Interviewer: The target is an RNA polymerase sigma-70 region 4 domain-containing protein, or possibly one domain of it: MDTVGAELHAFLIQLGKKPDCVSHKTAHYVEHILHLLSADDEETLLHFYGIFGHRQETLKSLADERKISMEELAAQIAKHLRQLAITPEWQMVKNLIHPQ

The starting binder is a 126-residue nanobody: QVQLVESGGGPVEAGGSLRLSCAASGRTDDLLEMAWFRQAPGKEREFLSVLDVVLGTTSIADSVKGRFTMSRDPAKITVYLQMNGLKPEDTAVYYCAALTRDNDSNNIKDQDTLDWGQGTQVTVSS

A model of the two together, with the target as the first chain:
Amino acid sequence: MDTVGAELHAFLIQLGKKPDCVSHKTAHYVEHILHLLSADDEETLLHFYGIFGHRQETLKSLADERKISMEELAAQIAKHLRQLAITPEWQMVKNLIHPQ
Amino acid sequence: QVQLVESGGGPVEAGGSLRLSCAASGRTDDLLEMAWFRQAPGKEREFLSVLDVVLGTTSIADSVKGRFTMSRDPAKITVYLQMNGLKPEDTAVYYCAALTRDNDSNNIKDQDTLDWGQGTQVTVSS
């Protein structure tokens, strides 16, 4: 029932709303995980979630910039989240941000 | 502000099926989740299902699992609730709800922070 990437998705939303929700060290690890993506794919996530000093943009705005539909962009974001969620790097960070 | 309009309710005989629709309009760019709730007479609103707008995944409450299924039109901001094997105890007003980035909570079950539709009546006769 749980989908791959759902926890990462929820965490990134929270991080965009409250950047101080995690320690500076934990935030640095999360930023490092995003570097596992290509530069273009990372930029998409940074702006969609509005994290690490990037201005939050709507799904529509980002899709328009990339000249694709909102549905296509949402699928790309979901793919990137799934790719990151299976990494050992995310699994380690997940234990730092979740109550154990 | 997201505006939600439910449709597809009505009378149905026990054992029957209905498909509810909820169309979202207005400031839909900030949508994170869309959900179905219901409220039977004299009872509190009951969570039924939620769909994540980005991931496209759904979750359904145990009480209706196997009978109710939530889905979406991938080309639209419209979600559906397919209700099969309906029983008289399913009689309720069914509500669509939305969670946006502007909401204070990330939890769809924190009902006070959600944008709500007007509801659609489902009446199941025996």

How does it sit?

Designer: All structures and outcomes here are computed, and none is measured. Numbering runs sequentially along each chain.

The site is mostly helical. In the binder's CDR1, Asp29 rests against target Thr58 and Lys60, and Leu32 against Ile13. In CDR2, Asp52 hydrogen-bonds to target His9, Val54 meets His9, Phe48 and Ile77, Leu55 meets Ala6, His9 and Ala78, and Thr57 touches Thr3. In CDR3, Arg101 lies against target Phe48 and Gln56, bonding to the Phe48 backbone, while Asn103 and Asn106 hydrogen-bond to Lys17.

Interviewer: Would p.Asn103Ser make a stronger or a weaker candidate?

Designer: Neither; predicted binding is about equivalent. This binder residue bonds to target Lys17 through its backbone, which serine does too. The starting design remains the incumbent.

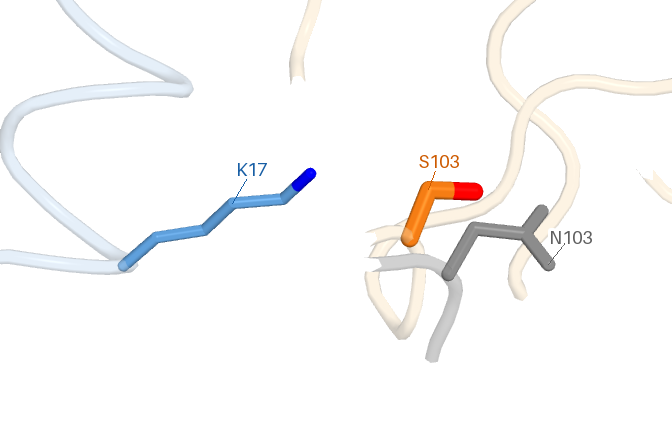
Binder p.Asn103Ser beside target Lys17, with the old side chain gray, the new one orange and the target blue. These views use one predicted model apiece and draw its polar contacts as dashes; the text counts only contacts that most of the models share.

Interviewer: Is p.Val54Gln/p.Ser105Leu a gain-of-affinity pair?

Designer: No, predicted affinity falls sharply, and the candidate has no reliable placement. Binder Val54 sits against target His9, Phe48 and Ile77, while Ser105 only grazes Lys17. A polar glutamine may suit that largely hydrophobic patch poorly, but either substitution could be responsible.

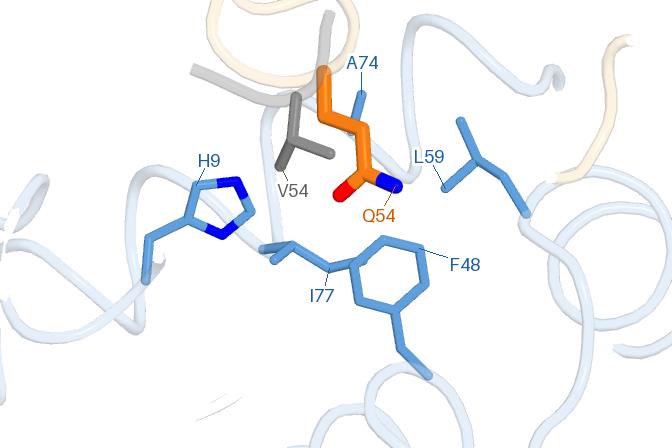
Binder p.Val54Gln, laid onto the earlier pose, near target His9, Phe48 and Ile77.

Interviewer: Categorise p.Leu55Tyr: affinity-enhancing, reducing or neutral?

Designer: Affinity-reducing, by prediction. Tyrosine keeps leucine's contacts with target Ala6, His9 and Ala78, reaches Gly5, Leu81 and Arg82, and bonds to the Gly5 and Ala6 backbone. Those additions don't explain a loss; perhaps the ring fits less comfortably.

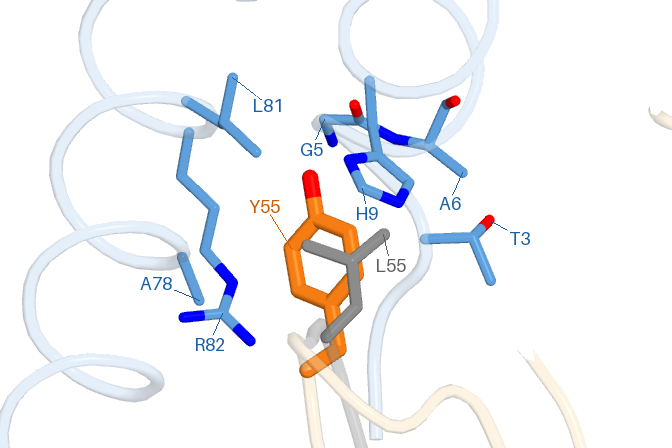
Binder p.Leu55Tyr among target Gly5, Ala6, His9, Ala78, Leu81 and Arg82.

Interviewer: Say we engineer p.Arg101Leu into the binder. Gain, loss or no real change?

Designer: A large predicted loss, with no dependable pose. Leucine cannot make arginine's side-chain bond to the target Phe48 backbone, and may be too short to span Phe48 and Gln56.

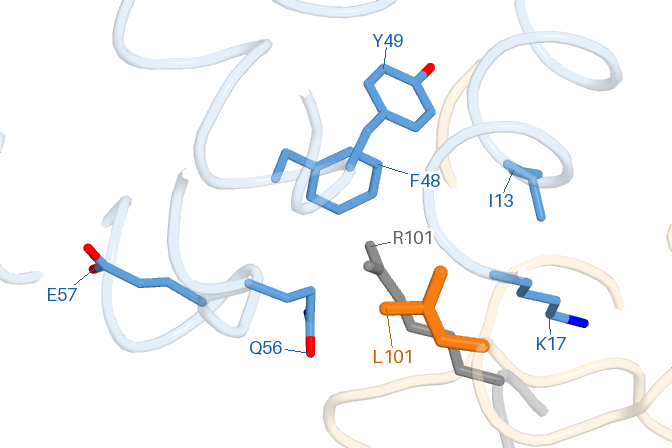
Binder p.Arg101Leu near target Phe48 and Gln56.

Interviewer: Is binding preserved, improved or reduced following p.Arg101Trp?

Designer: Improved, in the prediction. Tryptophan gives up the bond to target Phe48 but keeps Gln56 and spreads over Ile13, Lys17 and Tyr49. Binder Thr100 gains a backbone bond to Lys17, while Asn106 loses its bond there. A broad ring probably covers this surface as leucine cannot. This becomes the incumbent.

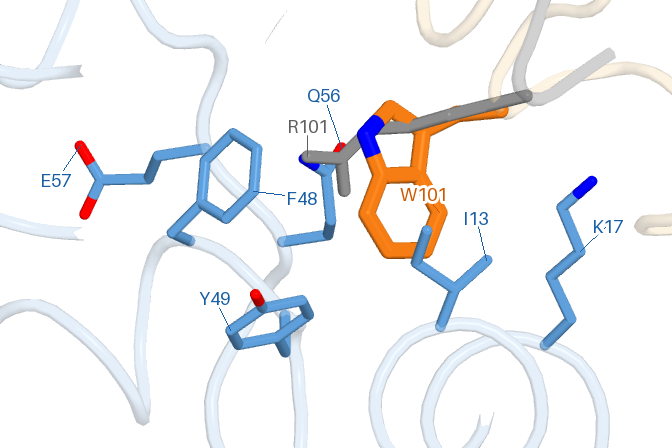
Binder p.Arg101Trp among target Ile13, Lys17, Phe48, Tyr49 and Gln56.

Interviewer: Would p.Lys109Leu be stronger or weaker?

Designer: Neither, as modelled. Both side chains at this CDR3 position lack a lasting target contact. Binder Asn106 picks up target Ile13, to no evident benefit, and the incumbent stays.

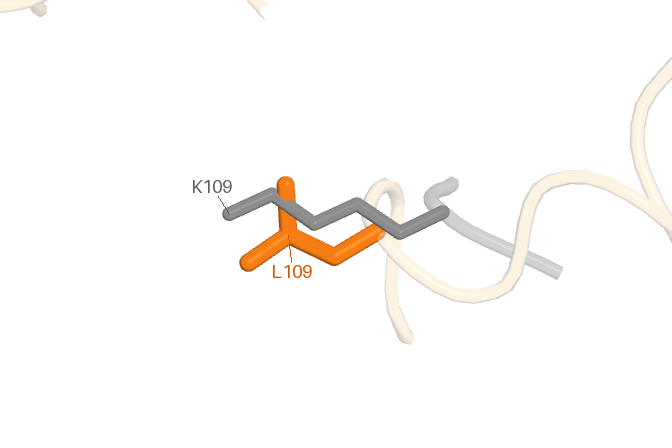
Binder p.Lys109Leu, with no target residue near enough to draw.

Interviewer: Is p.Thr57Tyr a gain-of-affinity substitution?

Designer: No, predicted affinity is essentially unchanged. In the incumbent, binder Thr57 touches target Met1, and tyrosine touches Thr3 instead. Trading contacts at the chain's tip seems to matter little, so threonine stays.

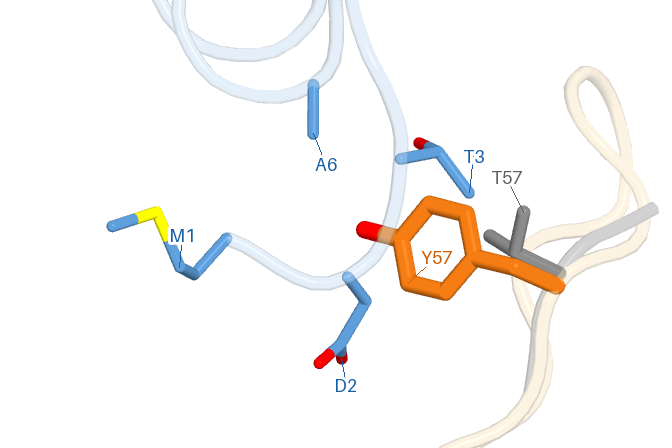
Binder p.Thr57Tyr near target Met1 and Thr3.

Interviewer: How would you categorise p.Leu55Ala?

Designer: Strongly affinity-reducing, as computed. Alanine loses target Ala6 and His9 and only brushes Ala78. Taken with the tyrosine result, this suggests a space between helices that suits a medium-sized hydrophobic side chain.

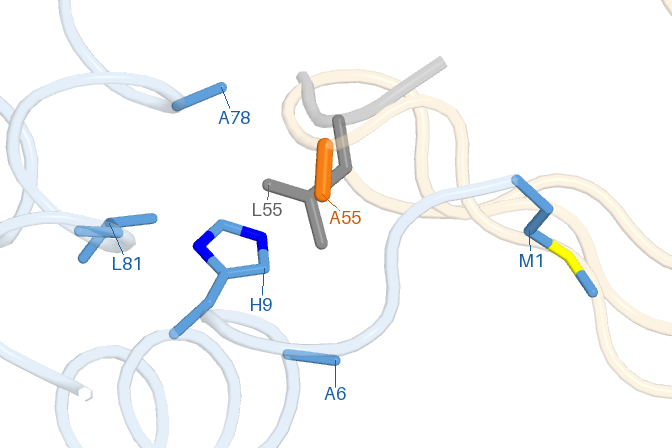
Binder p.Leu55Ala near target Ala6, His9 and Ala78.

Interviewer: Say we introduce p.Leu32Asn. Gain, loss or no real change?

Designer: A heavy predicted loss, and the binder's placement becomes uncertain. Its Leu32 lies against target Ile13. Asparagine is similar in size but polar, so it probably makes a poor partner for that hydrocarbon surface.

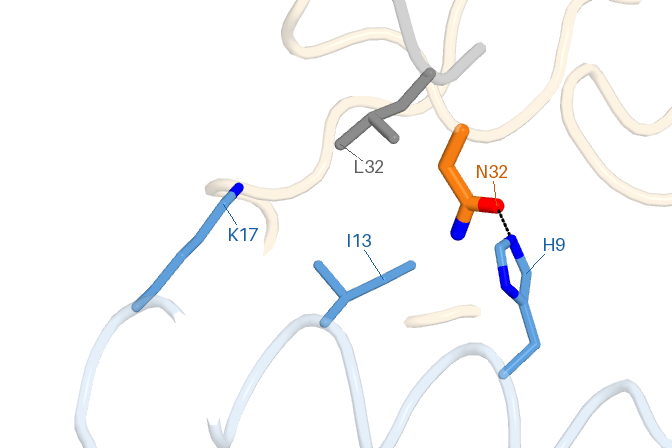
Binder p.Leu32Asn near target His9, Ile13 and Lys17.

Interviewer: Is binding preserved, improved or reduced after p.Asn103Glu?

Designer: Reduced, the prediction says. The backbone bond to target Lys17 survives, so the contacts don't account for it. An acid near a lysine may look attractive, but no salt bridge appears.

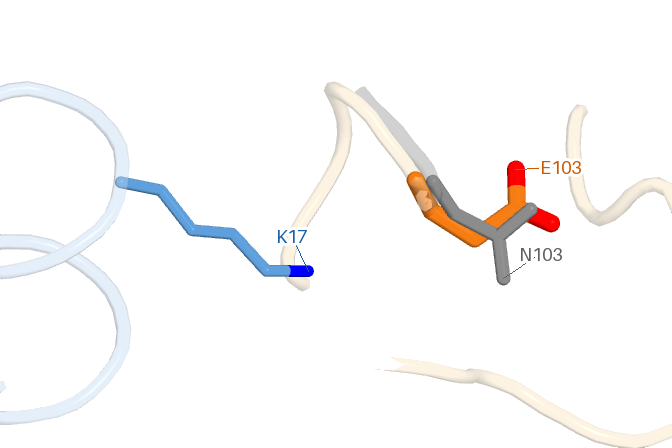
Binder p.Asn103Glu beside target Lys17.

Interviewer: Would p.Asn106Asp give a stronger or a weaker candidate?

Designer: The two are predicted to bind about equally. In the incumbent, binder Asn106 touches target Gln14 and bonds to the Ala10 backbone. Aspartate, lacking the amide donor, keeps only Gln14, which suggests the bond is dispensable. Asparagine stays.

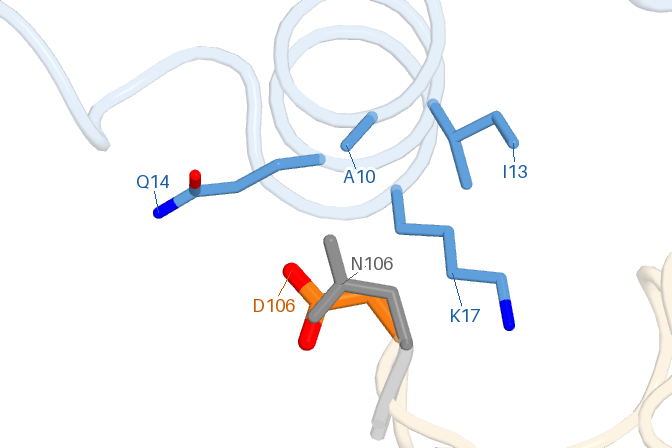
Binder p.Asn106Asp near target Ala10 and Gln14.

Interviewer: With Trp101 in the binder, is p.Leu55Tyr a gain-of-affinity substitution?

Designer: No, it lowers predicted affinity here too. Tyrosine keeps target Ala6 and Ala78, adds Thr3, Gly5 and Leu81, and bonds to the Gly5 backbone, but leaves His9. Since it also fares worse when it keeps His9, overall fit is the likelier problem.

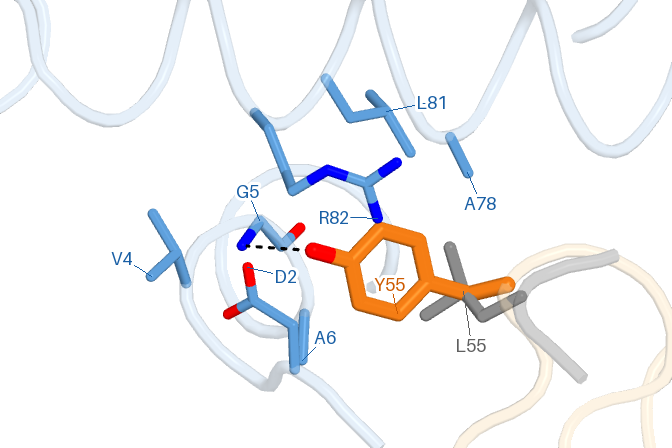
Binder p.Leu55Tyr near target Gly5, Ala6, Ala78 and Leu81.

Interviewer: Categorise p.Ser105Ala/p.Lys109Leu.

Designer: Affinity-enhancing, by prediction. Binder Ala105 keeps serine's backbone bond to target Lys17, and Leu109 makes no stable contact. Elsewhere, binder Trp101 gains target Gly16, and Asn106 gains Lys18. Leu109 alone is neutral, which points to alanine or the combination, perhaps acting through loop shape. Both enter the incumbent.

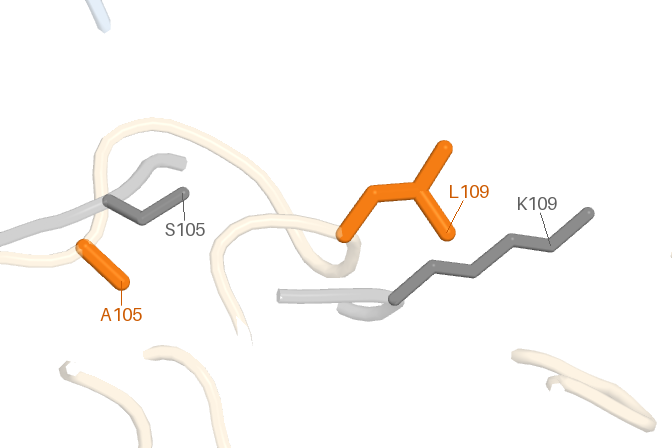
Binder p.Ser105Ala/p.Lys109Leu, with no target residue near enough to draw.

Interviewer: Say we make p.Leu32Phe. Gain, loss or no real change?

Designer: A predicted loss. Phenylalanine keeps target Ile13 and adds Phe48, but binder Trp101 loses Ile13 while gaining Gly50 and a backbone bond to Lys17. The larger ring may be nudging tryptophan out of a better position.

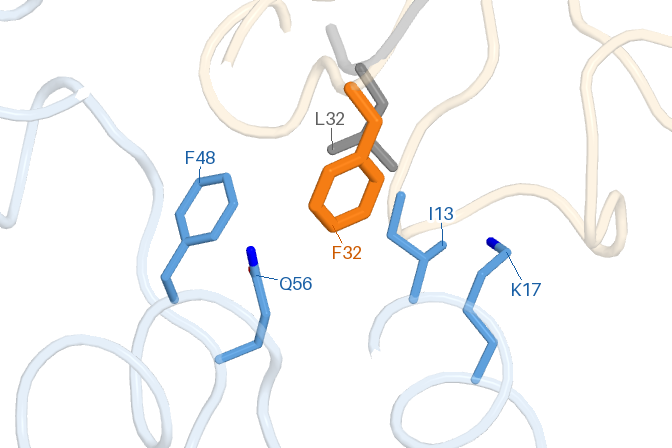
Binder p.Leu32Phe near target Ile13, Lys17 and Phe48.

Interviewer: Is binding preserved, improved or reduced following p.Gly56Gln?

Designer: Predicted binding improves. The binder's CDR2 glycine has no persistent contact, whereas glutamine hydrogen-bonds to the target Glu71 backbone. That new anchor seems to outweigh what slips away: binder Leu55 leaves target Ala78, Trp101 leaves Gly16, and Asn106 leaves Lys18. This is now the incumbent.

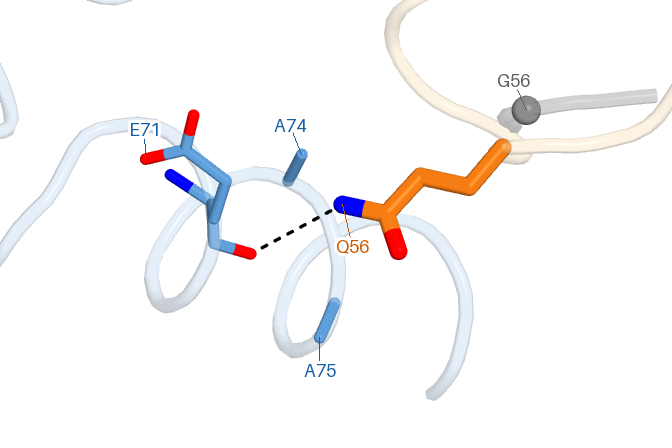
Binder p.Gly56Gln near target Glu71, Ala74 and Ala75.

Interviewer: Would p.Trp101Gln/p.Asn103Tyr be stronger or weaker?

Designer: Far weaker, as modelled. Binder Gln101 trades tryptophan's packing against target Ile13, Lys17, Phe48, Tyr49 and Gln56 for hydrogen bonds to Lys17 and the backbone of Phe48, Glu57 and Leu59. Binder Tyr103 leans on Ile13 and Lys17 but drops asparagine's bonds to that lysine. Binder Thr100 and Ala105 lose theirs too, although Ala105 now rests against it. Losing both the ring and this network plausibly hurts, but the substitutions can't be judged separately.

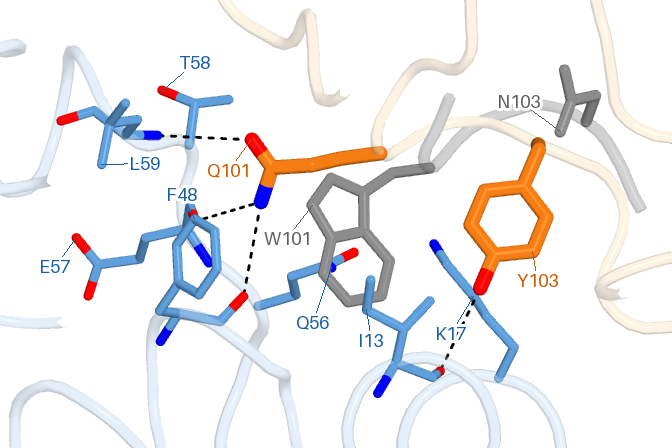
Binder p.Trp101Gln/p.Asn103Tyr near target Ile13, Lys17, Phe48, Glu57 and Leu59.

Interviewer: Which design comes out best overall?

Designer: The one carrying p.Gly56Gln/p.Arg101Trp/p.Ser105Ala/p.Lys109Leu. It is predicted to bind far better than the start, with a confidently modelled interface: QVQLVESGGGPVEAGGSLRLSCAASGRTDDLLEMAWFRQAPGKEREFLSVLDVVLQTTSIADSVKGRFTMSRDPAKITVYLQMNGLKPEDTAVYYCAALTWDNDANNILDQDTLDWGQGTQVTVSS

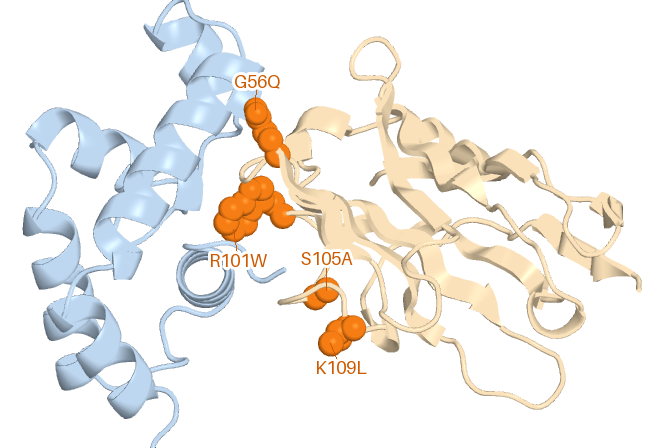
The final complex, with the target pale blue, the binder pale orange and the changed side chains as orange spheres.

Interviewer: What does this target want from a binder?

Designer: The predictions favor well-fitted hydrophobic packing with hydrogen bonds around it. Binder position 101 does best with tryptophan, covering target Ile13, Lys17, Phe48, Tyr49 and Gln56. Leucine suits position 32, against target Ile13 and Phe48, and position 55, against Ala6 and His9. Binder Val54 and Asp52 stay beside target His9, and Asp29 beside Thr58 and Lys60, though none is varied alone.

On the polar side, they favor glutamine at binder position 56, reaching the target Glu71 backbone, and a CDR3 that holds target Lys17 through the backbones of Thr100, Asn103 and Ala105, the last introduced alongside Leu109. Binder positions 57, 106 and 109 tolerate the single substitutions tried.

They disfavor asparagine or phenylalanine at binder position 32, alanine or tyrosine at 55, leucine at 101 and glutamate at 103. Extra contacts alone are no guarantee of better predicted binding.